Client: The target is a Bacteroidaceae nucleotidyl transferase of the AbiEii/AbiGii toxin family: MEGLEIFKEAFEAYSDNYVIIGGTACDITMQGTVVRPRATHDIDMIVIVENMTPSFAKRFWEFVKEAGYRPEKRKQIEGEPAKYELYRFVNGKTGYPEMIELLSRHPDILGEPSNLVIEPLPIDGDVSSFSAIIMDDDFYHFTIKHSKLTDGVRHADSAALVCLKTRAYLNLLQDKAEGKHVNSKDH

The starting minibinder is: HLTPAERKARIKQLYGMLDAADAVEQRDMAKRERILNHLMDVDKQISAETDGKRKAALEAEFNATFAQLIAQYMVVMGDNNYYDSLDAQLKALQ

The two are predicted to dock like this:
């Protein structure tokens, strides 16, 4: 609750630079207001790379310092094709979002902050179900087109959320089907 | 109060029912994916369309397709719930 309100105030001038997705976007869409989400809150967001400015990046790093986050960034593996960029900002102070995940289809979107050490993100390969999906041009642009402002916060609307959730679930489909099939054979 | 033979027969029956339920869920998921692909295709056509009458028709198709996607999401959820109910019955016998 308070974490989203503080985020809203901090980024009031930057509502065209990001789209909130995931559980927080679902809560906003279902309740129609950002003031009353019930759950303690991680924020998942994508950067609108076409609108990126140094001013947004500077504001974001100021927010990170104010909230006391420990920033973590996905390590680019040398010799492999460029992948999405993922920042994770953990251990936010009371009153701030506990964690923020920021996804970008372009590398180095936020630049390097002064006087702040960015740690490597612990590798586990599937940190966010939406990470690989935003690399698809159709899904990325669909999500941005189907976003809206609610109380000054830009978030995915119901069409975008349903599409993102449908694709993410299909990516898990094979493992679930194989598990069901294997259990049937073992008996 | 199933006999050992009846319990064994019911377990075998439940495995068959689970296989059939899984096949239904997979079919309905494939349909959901086709509806999603159509929705995104219509959205692209809206973005490219300049004629107001044709654009309005595409917007109506988008809305109708979105309603179909939501309905199919509910179908898949029902399929999954049915599967889970059978799995729970199987677990209770084992």
């Amino acid at each position: 609750m308070e974490g989203l309100e503080i985020f809203k105030e901090a980024f009031e001038a930057y509502s065209d630079n990001y789209v909130i997705i995931g559980g927080t976007a679902c809560d906003i869409t279902m309740q129609g207001t950002v003031v009353r989400p019930r759950a303690t809150h991680d924020i998942d967001m994508i950067v609108i790379v076409e609108n990126m400015t140094p001013s947004f990046a500077k504001r974001f790093w100021e927010f990170v310092k104010e909230a006391g986050y420990r920033p973590e960034k996905r390590k680019q593996i040398e010799g492999e094709p460029a992948k999405y960029e993922l920042y994770r900002f953990v251990n936010g102070k009371t009153g701030y979002p506990e964690m923020i995940e920021l996804l970008s289809r372009h590398p180095d979107i936020l630049g390097e902050p002064s006087n702040l050490v960015i740690e490597p993100l612990p590798i586990d390969g599937d940190v966010s179900s939406f990470s690989a999906i935003i690399m698809d041009d159709d899904f990325y642009h669909f999500t941005i087109k189907h976003s809206k402002l609610t109380d000054g916060v830009r978030h995915a609307d119901s069409a975008a959320l349903v599409c993102l959730k449908t694709r993410a679930y299909l990516n898990l489909l094979q493992d679930k089907a194989e598990g069901k099939h294997v259990n049937s054979k073992d008996h | 109060h199933l006999t050992p033979a009846e319990r064994k027969a019911r377990i075998k029956q439940l495995y068959g029912m689970l296989d059939a339920a899984d096949a239904v869920e997979q079919r309905d998921m494939a349909k959901r994916e086709r509806i999603l692909n159509h929705l995104m295709d219509v959205d692209k056509q809206i973005s490219a369309e300049t004629d107001g009458k044709r654009k309005a028709a595409l917007e109506a198709e988008f809305n109708a397709t979105f309603a179909q996607l939501i309905a199919q999401y509910m179908v898949v959820m029902g399929d999954n719930n049915y599967y889970d109910s059978l799995d729970a019955q199987l677990k209770a016998l084992q």

Consultant: All structures and binding effects discussed here are computed predictions, not measurements.

Client: On the binder's first helix, Tyr15 rests against target Ser184. Is binding better with threonine in place of Tyr15, or not?

Consultant: Not better; it is predicted to be about unchanged. The shorter threonine makes no steady target contact, suggesting that the ring contributes little.

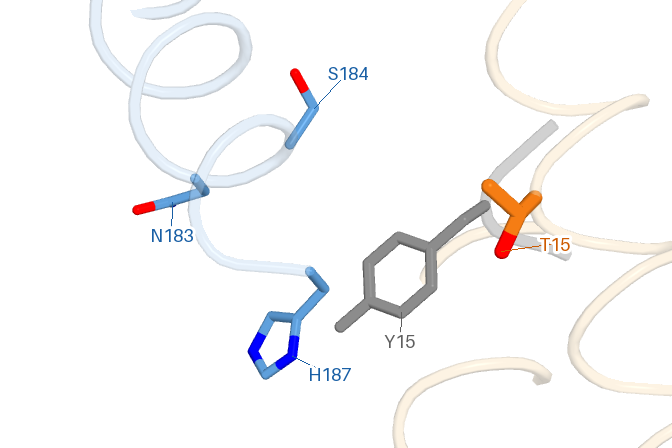
Threonine (orange) in place of binder Tyr15 (gray), with target Asn183, Ser184 and His187 (blue). Dashes in these pictures mark polar contacts in a single prediction; some don't hold up in repeat predictions, and the text doesn't count them.

Client: Ile46, on the same helix, just grazes target Lys145. Would tryptophan in its place strengthen the binder's grip?

Consultant: No, the predicted grip weakens. The variant has no reliable pose, so crowding by the bulky ring is only a guess.

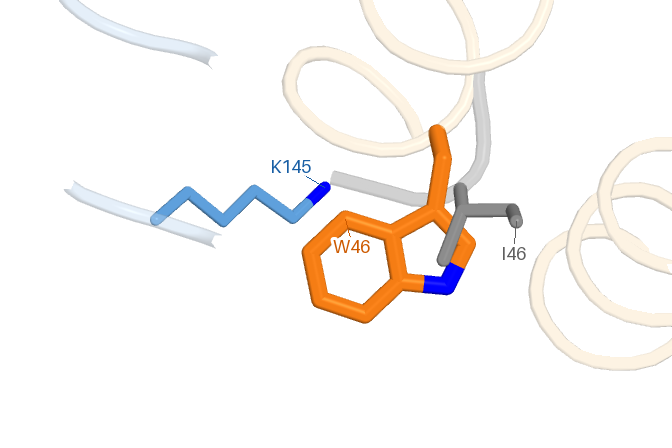
Tryptophan in place of binder Ile46, with target Lys145.

Client: First-helix Met40 lies against target Asp138, Phe139 and Phe142. With histidine in its place, would binding be better or worse than the incumbent's?

Consultant: Worse, by prediction, and the binder's placement becomes uncertain. Flexible, nonpolar methionine probably suits those aromatic rings better than a rigid, polar histidine.

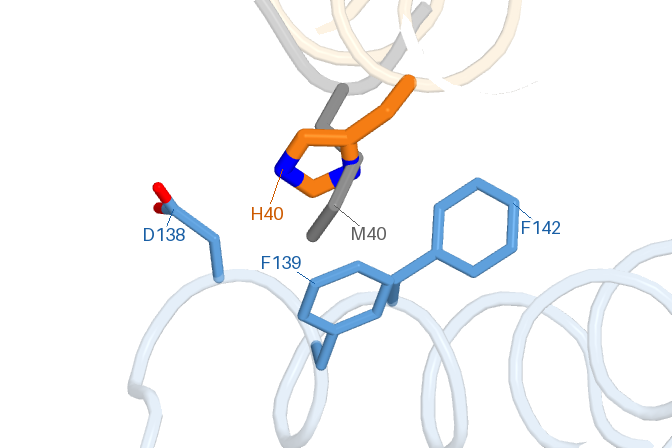
Histidine in place of binder Met40, with target Asp138, Phe139 and Phe142.

Client: A turn away, Leu36 touches target Phe139, Cys163 and Thr166. Good or bad for binding: asparagine in place of Leu36?

Consultant: Neither, as modelled. Asparagine keeps target Cys163 and Thr166 but loses Phe139. Binder Met40 gains a contact with target Cys163, which may compensate.

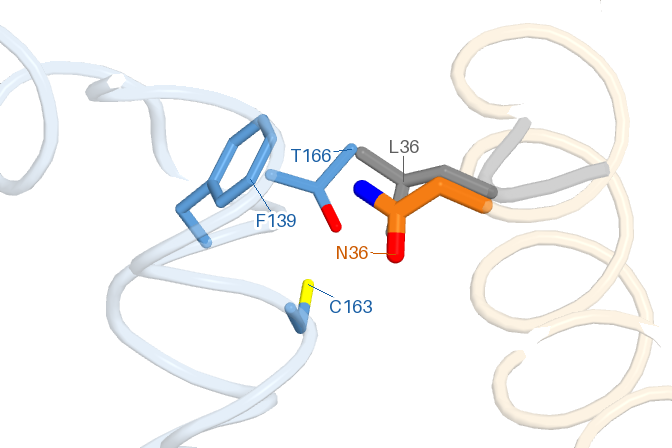
Asparagine in place of binder Leu36, with target Phe139, Cys163 and Thr166.

Client: First-helix Gln26 brushes target Leu173 and Ala177. Is binding preserved with histidine in its place?

Consultant: Yes, predicted binding is essentially preserved. Histidine finds no lasting partner, and glutamine probably had little to lose.

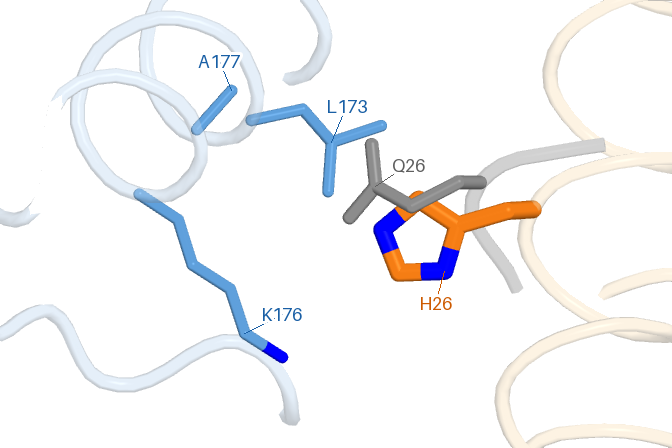
Histidine in place of binder Gln26, with target Leu173, Lys176 and Ala177.

Client: First-helix Lys44 lies against target Asp138 and forms a salt bridge with it. Is binding better with tryptophan in place of Lys44?

Consultant: No, it is predicted to be worse, with no dependable bound arrangement. Losing the positive charge opposite the aspartate is a plausible cause, though bulk could also matter.

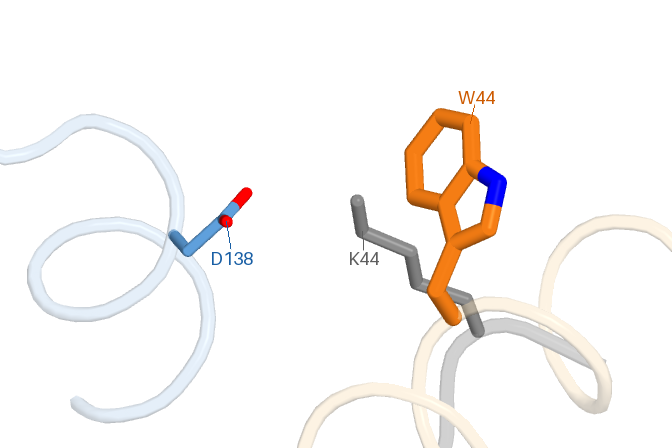
Tryptophan in place of binder Lys44, with target Asp138.

Client: Glu25, earlier on that helix, forms a salt bridge with target Lys180. Would glutamine in its place strengthen the grip?

Consultant: No, computed binding stays roughly where it was. The neutral amide holds no steady target contact, so this bridge seems dispensable.

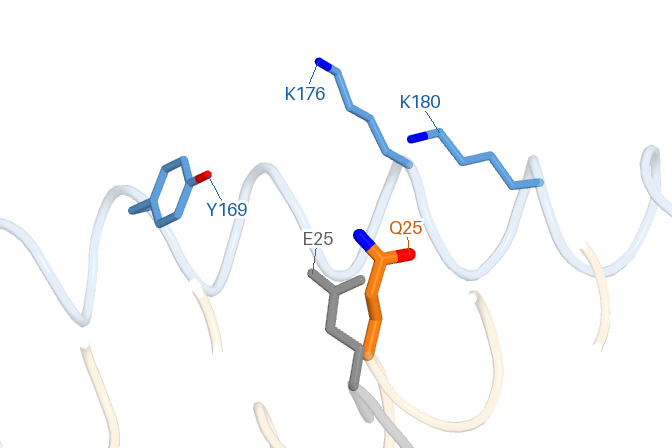
Glutamine in place of binder Glu25, with target Tyr169, Lys176 and Lys180.

Client: Back to the binder's bridge with target Asp138. Would asparagine in place of Lys44 bind better or worse than the incumbent?

Consultant: Worse, the prediction says, and the pose is unresolved. A small polar residue and a large aromatic one both fall short here, which points to lysine's charge and reach.

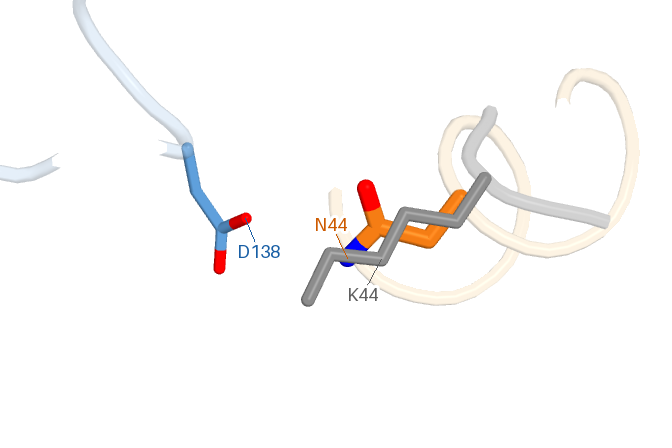
Asparagine in place of binder Lys44, with target Asp138.

Client: Neighbouring Asp43 sits against target Phe142 and Lys145, makes a salt bridge and a backbone hydrogen bond with that lysine, and hydrogen-bonds to target His146. Good or bad: serine in place of Asp43?

Consultant: Bad for predicted binding. No trustworthy pose emerges, but serine is probably too short, besides being uncharged, to sustain that network.

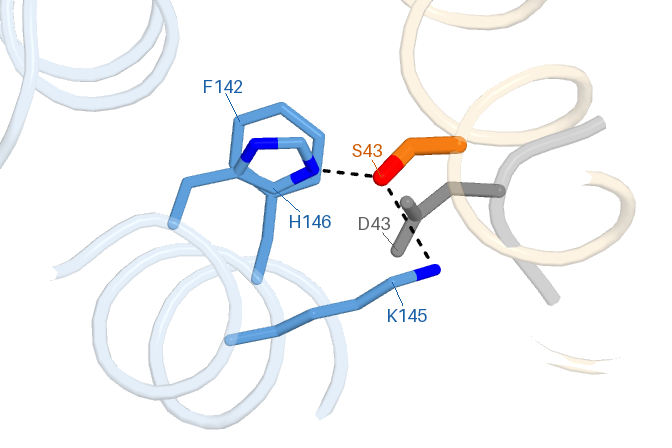
Serine in place of binder Asp43, with target Phe142, Lys145 and His146.

Client: Is binding preserved with histidine in place of Asp43, the partner of target Lys145 and His146?

Consultant: No, it is expected to drop, and the new contacts cannot be assigned. Histidine can hydrogen-bond but offers the lysine no negative charge, a likely weakness shared with serine. The starting design remains the incumbent.

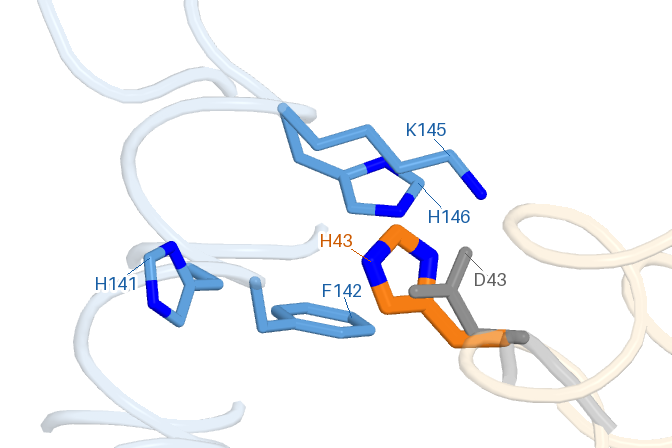
Histidine in place of binder Asp43, overlaid on the earlier design's pose, with target His141, Phe142, Lys145 and His146.

Client: On the binder's second helix, Tyr73 only skims target Lys165 and Thr166. Is binding better with phenylalanine in its place, or not?

Consultant: Better, yes, by prediction, so this becomes the incumbent. Phe73 settles against target Tyr169. Binder Arg32 gains a hydrogen bond to target Thr166, and binder Asp84 a salt bridge with target Lys176. Removing the hydroxyl may let the helices seat more comfortably.

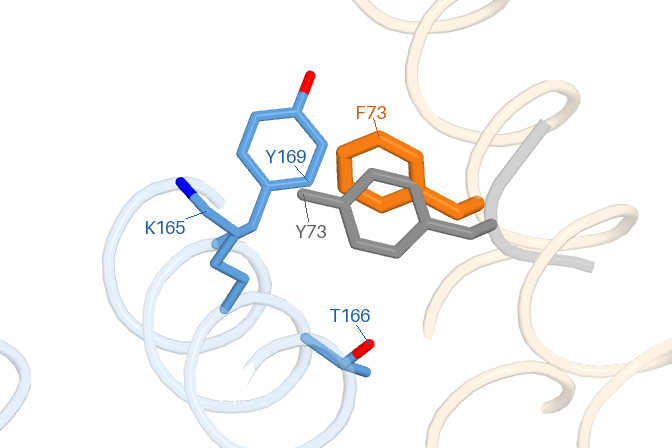
Phenylalanine in place of binder Tyr73, with target Lys165, Thr166 and Tyr169.

Client: Second-helix Phe62 presses against target Phe142 and His146. Would valine in its place strengthen the grip?

Consultant: No, the modelled grip is far weaker, with no convincing pose. Valine presumably cannot reach across those rings, and its branched shape is less suited to a helix.

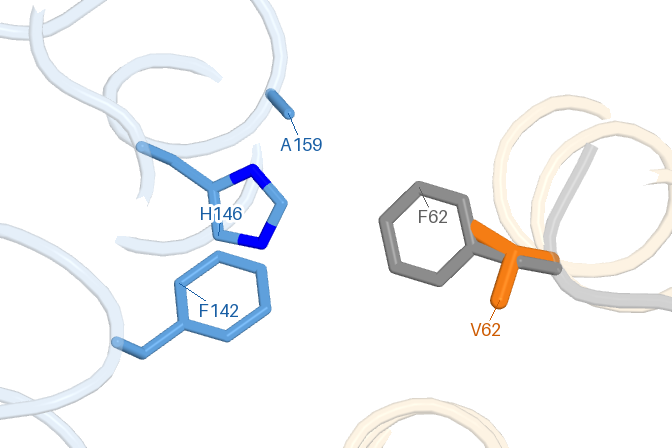
Valine in place of binder Phe62, overlaid on the earlier design's pose, with target Phe142, His146 and Ala159.

Client: A turn along, Phe66 covers target Ala159 and Val162. With leucine in its place, would binding be better or worse than the incumbent's?

Consultant: Neither; it is predicted to be about the same, so Phe66 stays. Leucine keeps target Ala159 but loses Val162. A smaller hydrophobic side chain apparently suffices.

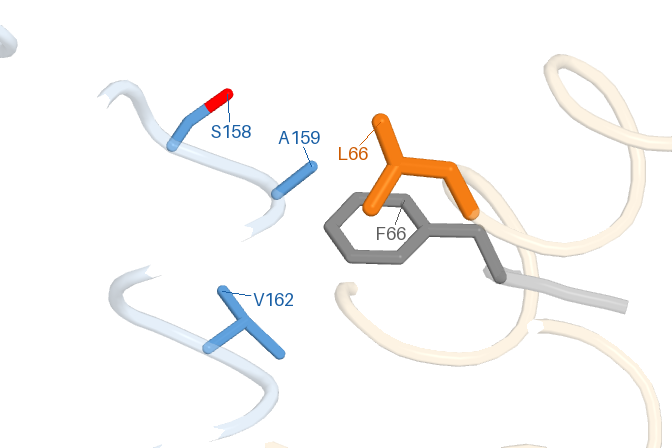
Leucine in place of binder Phe66, with target Ser158, Ala159 and Val162.

Client: The incumbent's Asp43 still touches target Phe142 and bonds with Lys145 and His146. Good or bad: asparagine in place of Asp43?

Consultant: Very bad, as computed, and the binder cannot be placed reliably. Asparagine nearly matches aspartate's shape but is neutral. Together with serine and histidine, it implicates the negative charge.

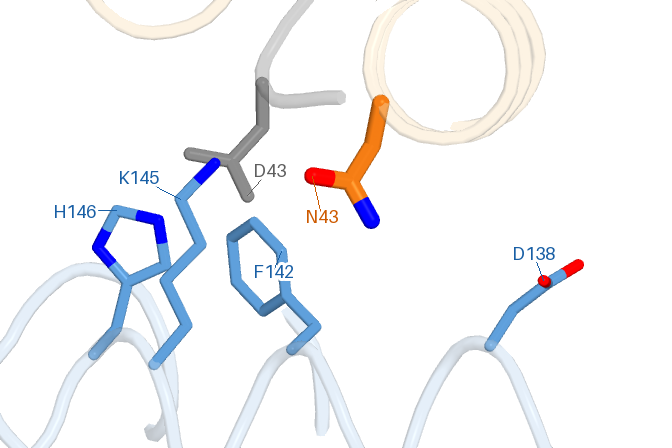
Asparagine in place of binder Asp43, with target Asp138, Phe142, Lys145 and His146.

Client: Binder Phe73 leans on target Tyr169. Is binding preserved with alanine in its place?

Consultant: Preserved and improved, in the prediction, so Ala73 enters the incumbent. It has no steady target contact, and binder Leu69 loses target Val162, so the contacts don't explain the gain. The progression from tyrosine through phenylalanine to alanine suggests that less bulk helps here.

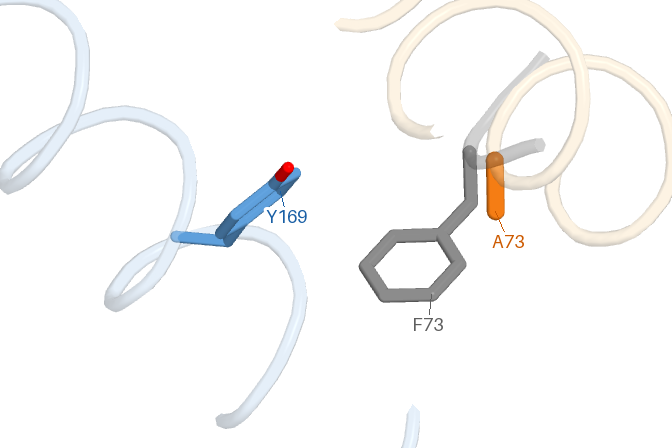
Alanine in place of binder Phe73, with target Tyr169.

Client: First-helix Leu39 scarcely reaches target Phe142 and Cys163. Is binding better with phenylalanine in its place, or not?

Consultant: Far better, by prediction, and the mutation is kept. Phe39 rests against target Phe142, binder Met40 gains target Cys163, and binder Leu69 regains target Val162. The larger ring probably fills space that leucine leaves open, tightening the hydrophobic cluster.

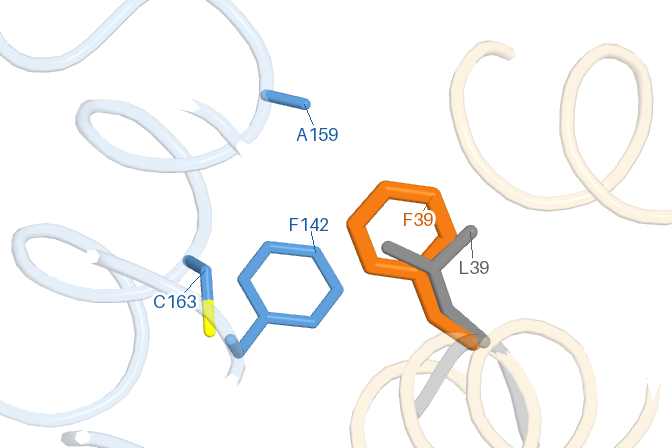
Phenylalanine in place of binder Leu39, with target Phe142, Ala159 and Cys163.

Client: Which design is best overall?

Consultant: The one with phenylalanine in place of Leu39 and alanine in place of Tyr73. It has a confidently modelled interface and is predicted to bind far better than the starting design: HLTPAERKARIKQLYGMLDAADAVEQRDMAKRERILNHFMDVDKQISAETDGKRKAALEAEFNATFAQLIAQAMVVMGDNNYYDSLDAQLKALQ

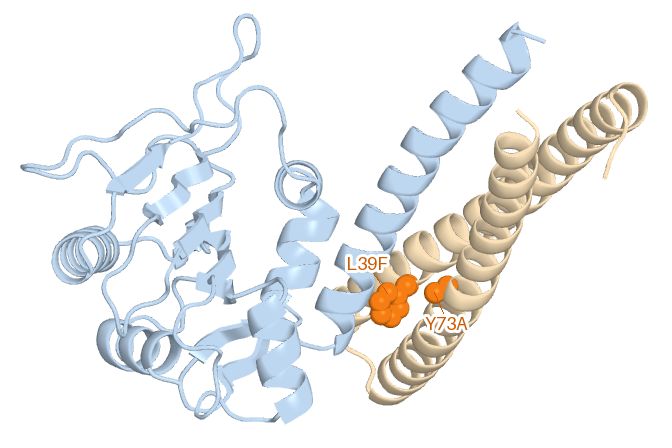
The final complex, with the target pale blue, the binder pale orange, and binder Phe39 and Ala73 as orange spheres.

Client: What does this target want from a binder?

Consultant: The predictions favor hydrophobic packing around target Phe142, with aromatic rings at binder positions 39 and 62 and methionine at 40. Beside that cluster they favor complementary charges: binder Asp43 facing target Lys145 and His146, and binder Lys44 facing target Asp138. At binder position 73, small alanine does best of the residues tried.

They argue against neutralizing binder Asp43 or Lys44, shrinking Phe62 to valine, or putting histidine at 40 or tryptophan at 46. Binder positions 15, 25, 26, 36 and 66 each tolerate the one mutation tried, so a visible contact, even a salt bridge, need not be essential to predicted binding.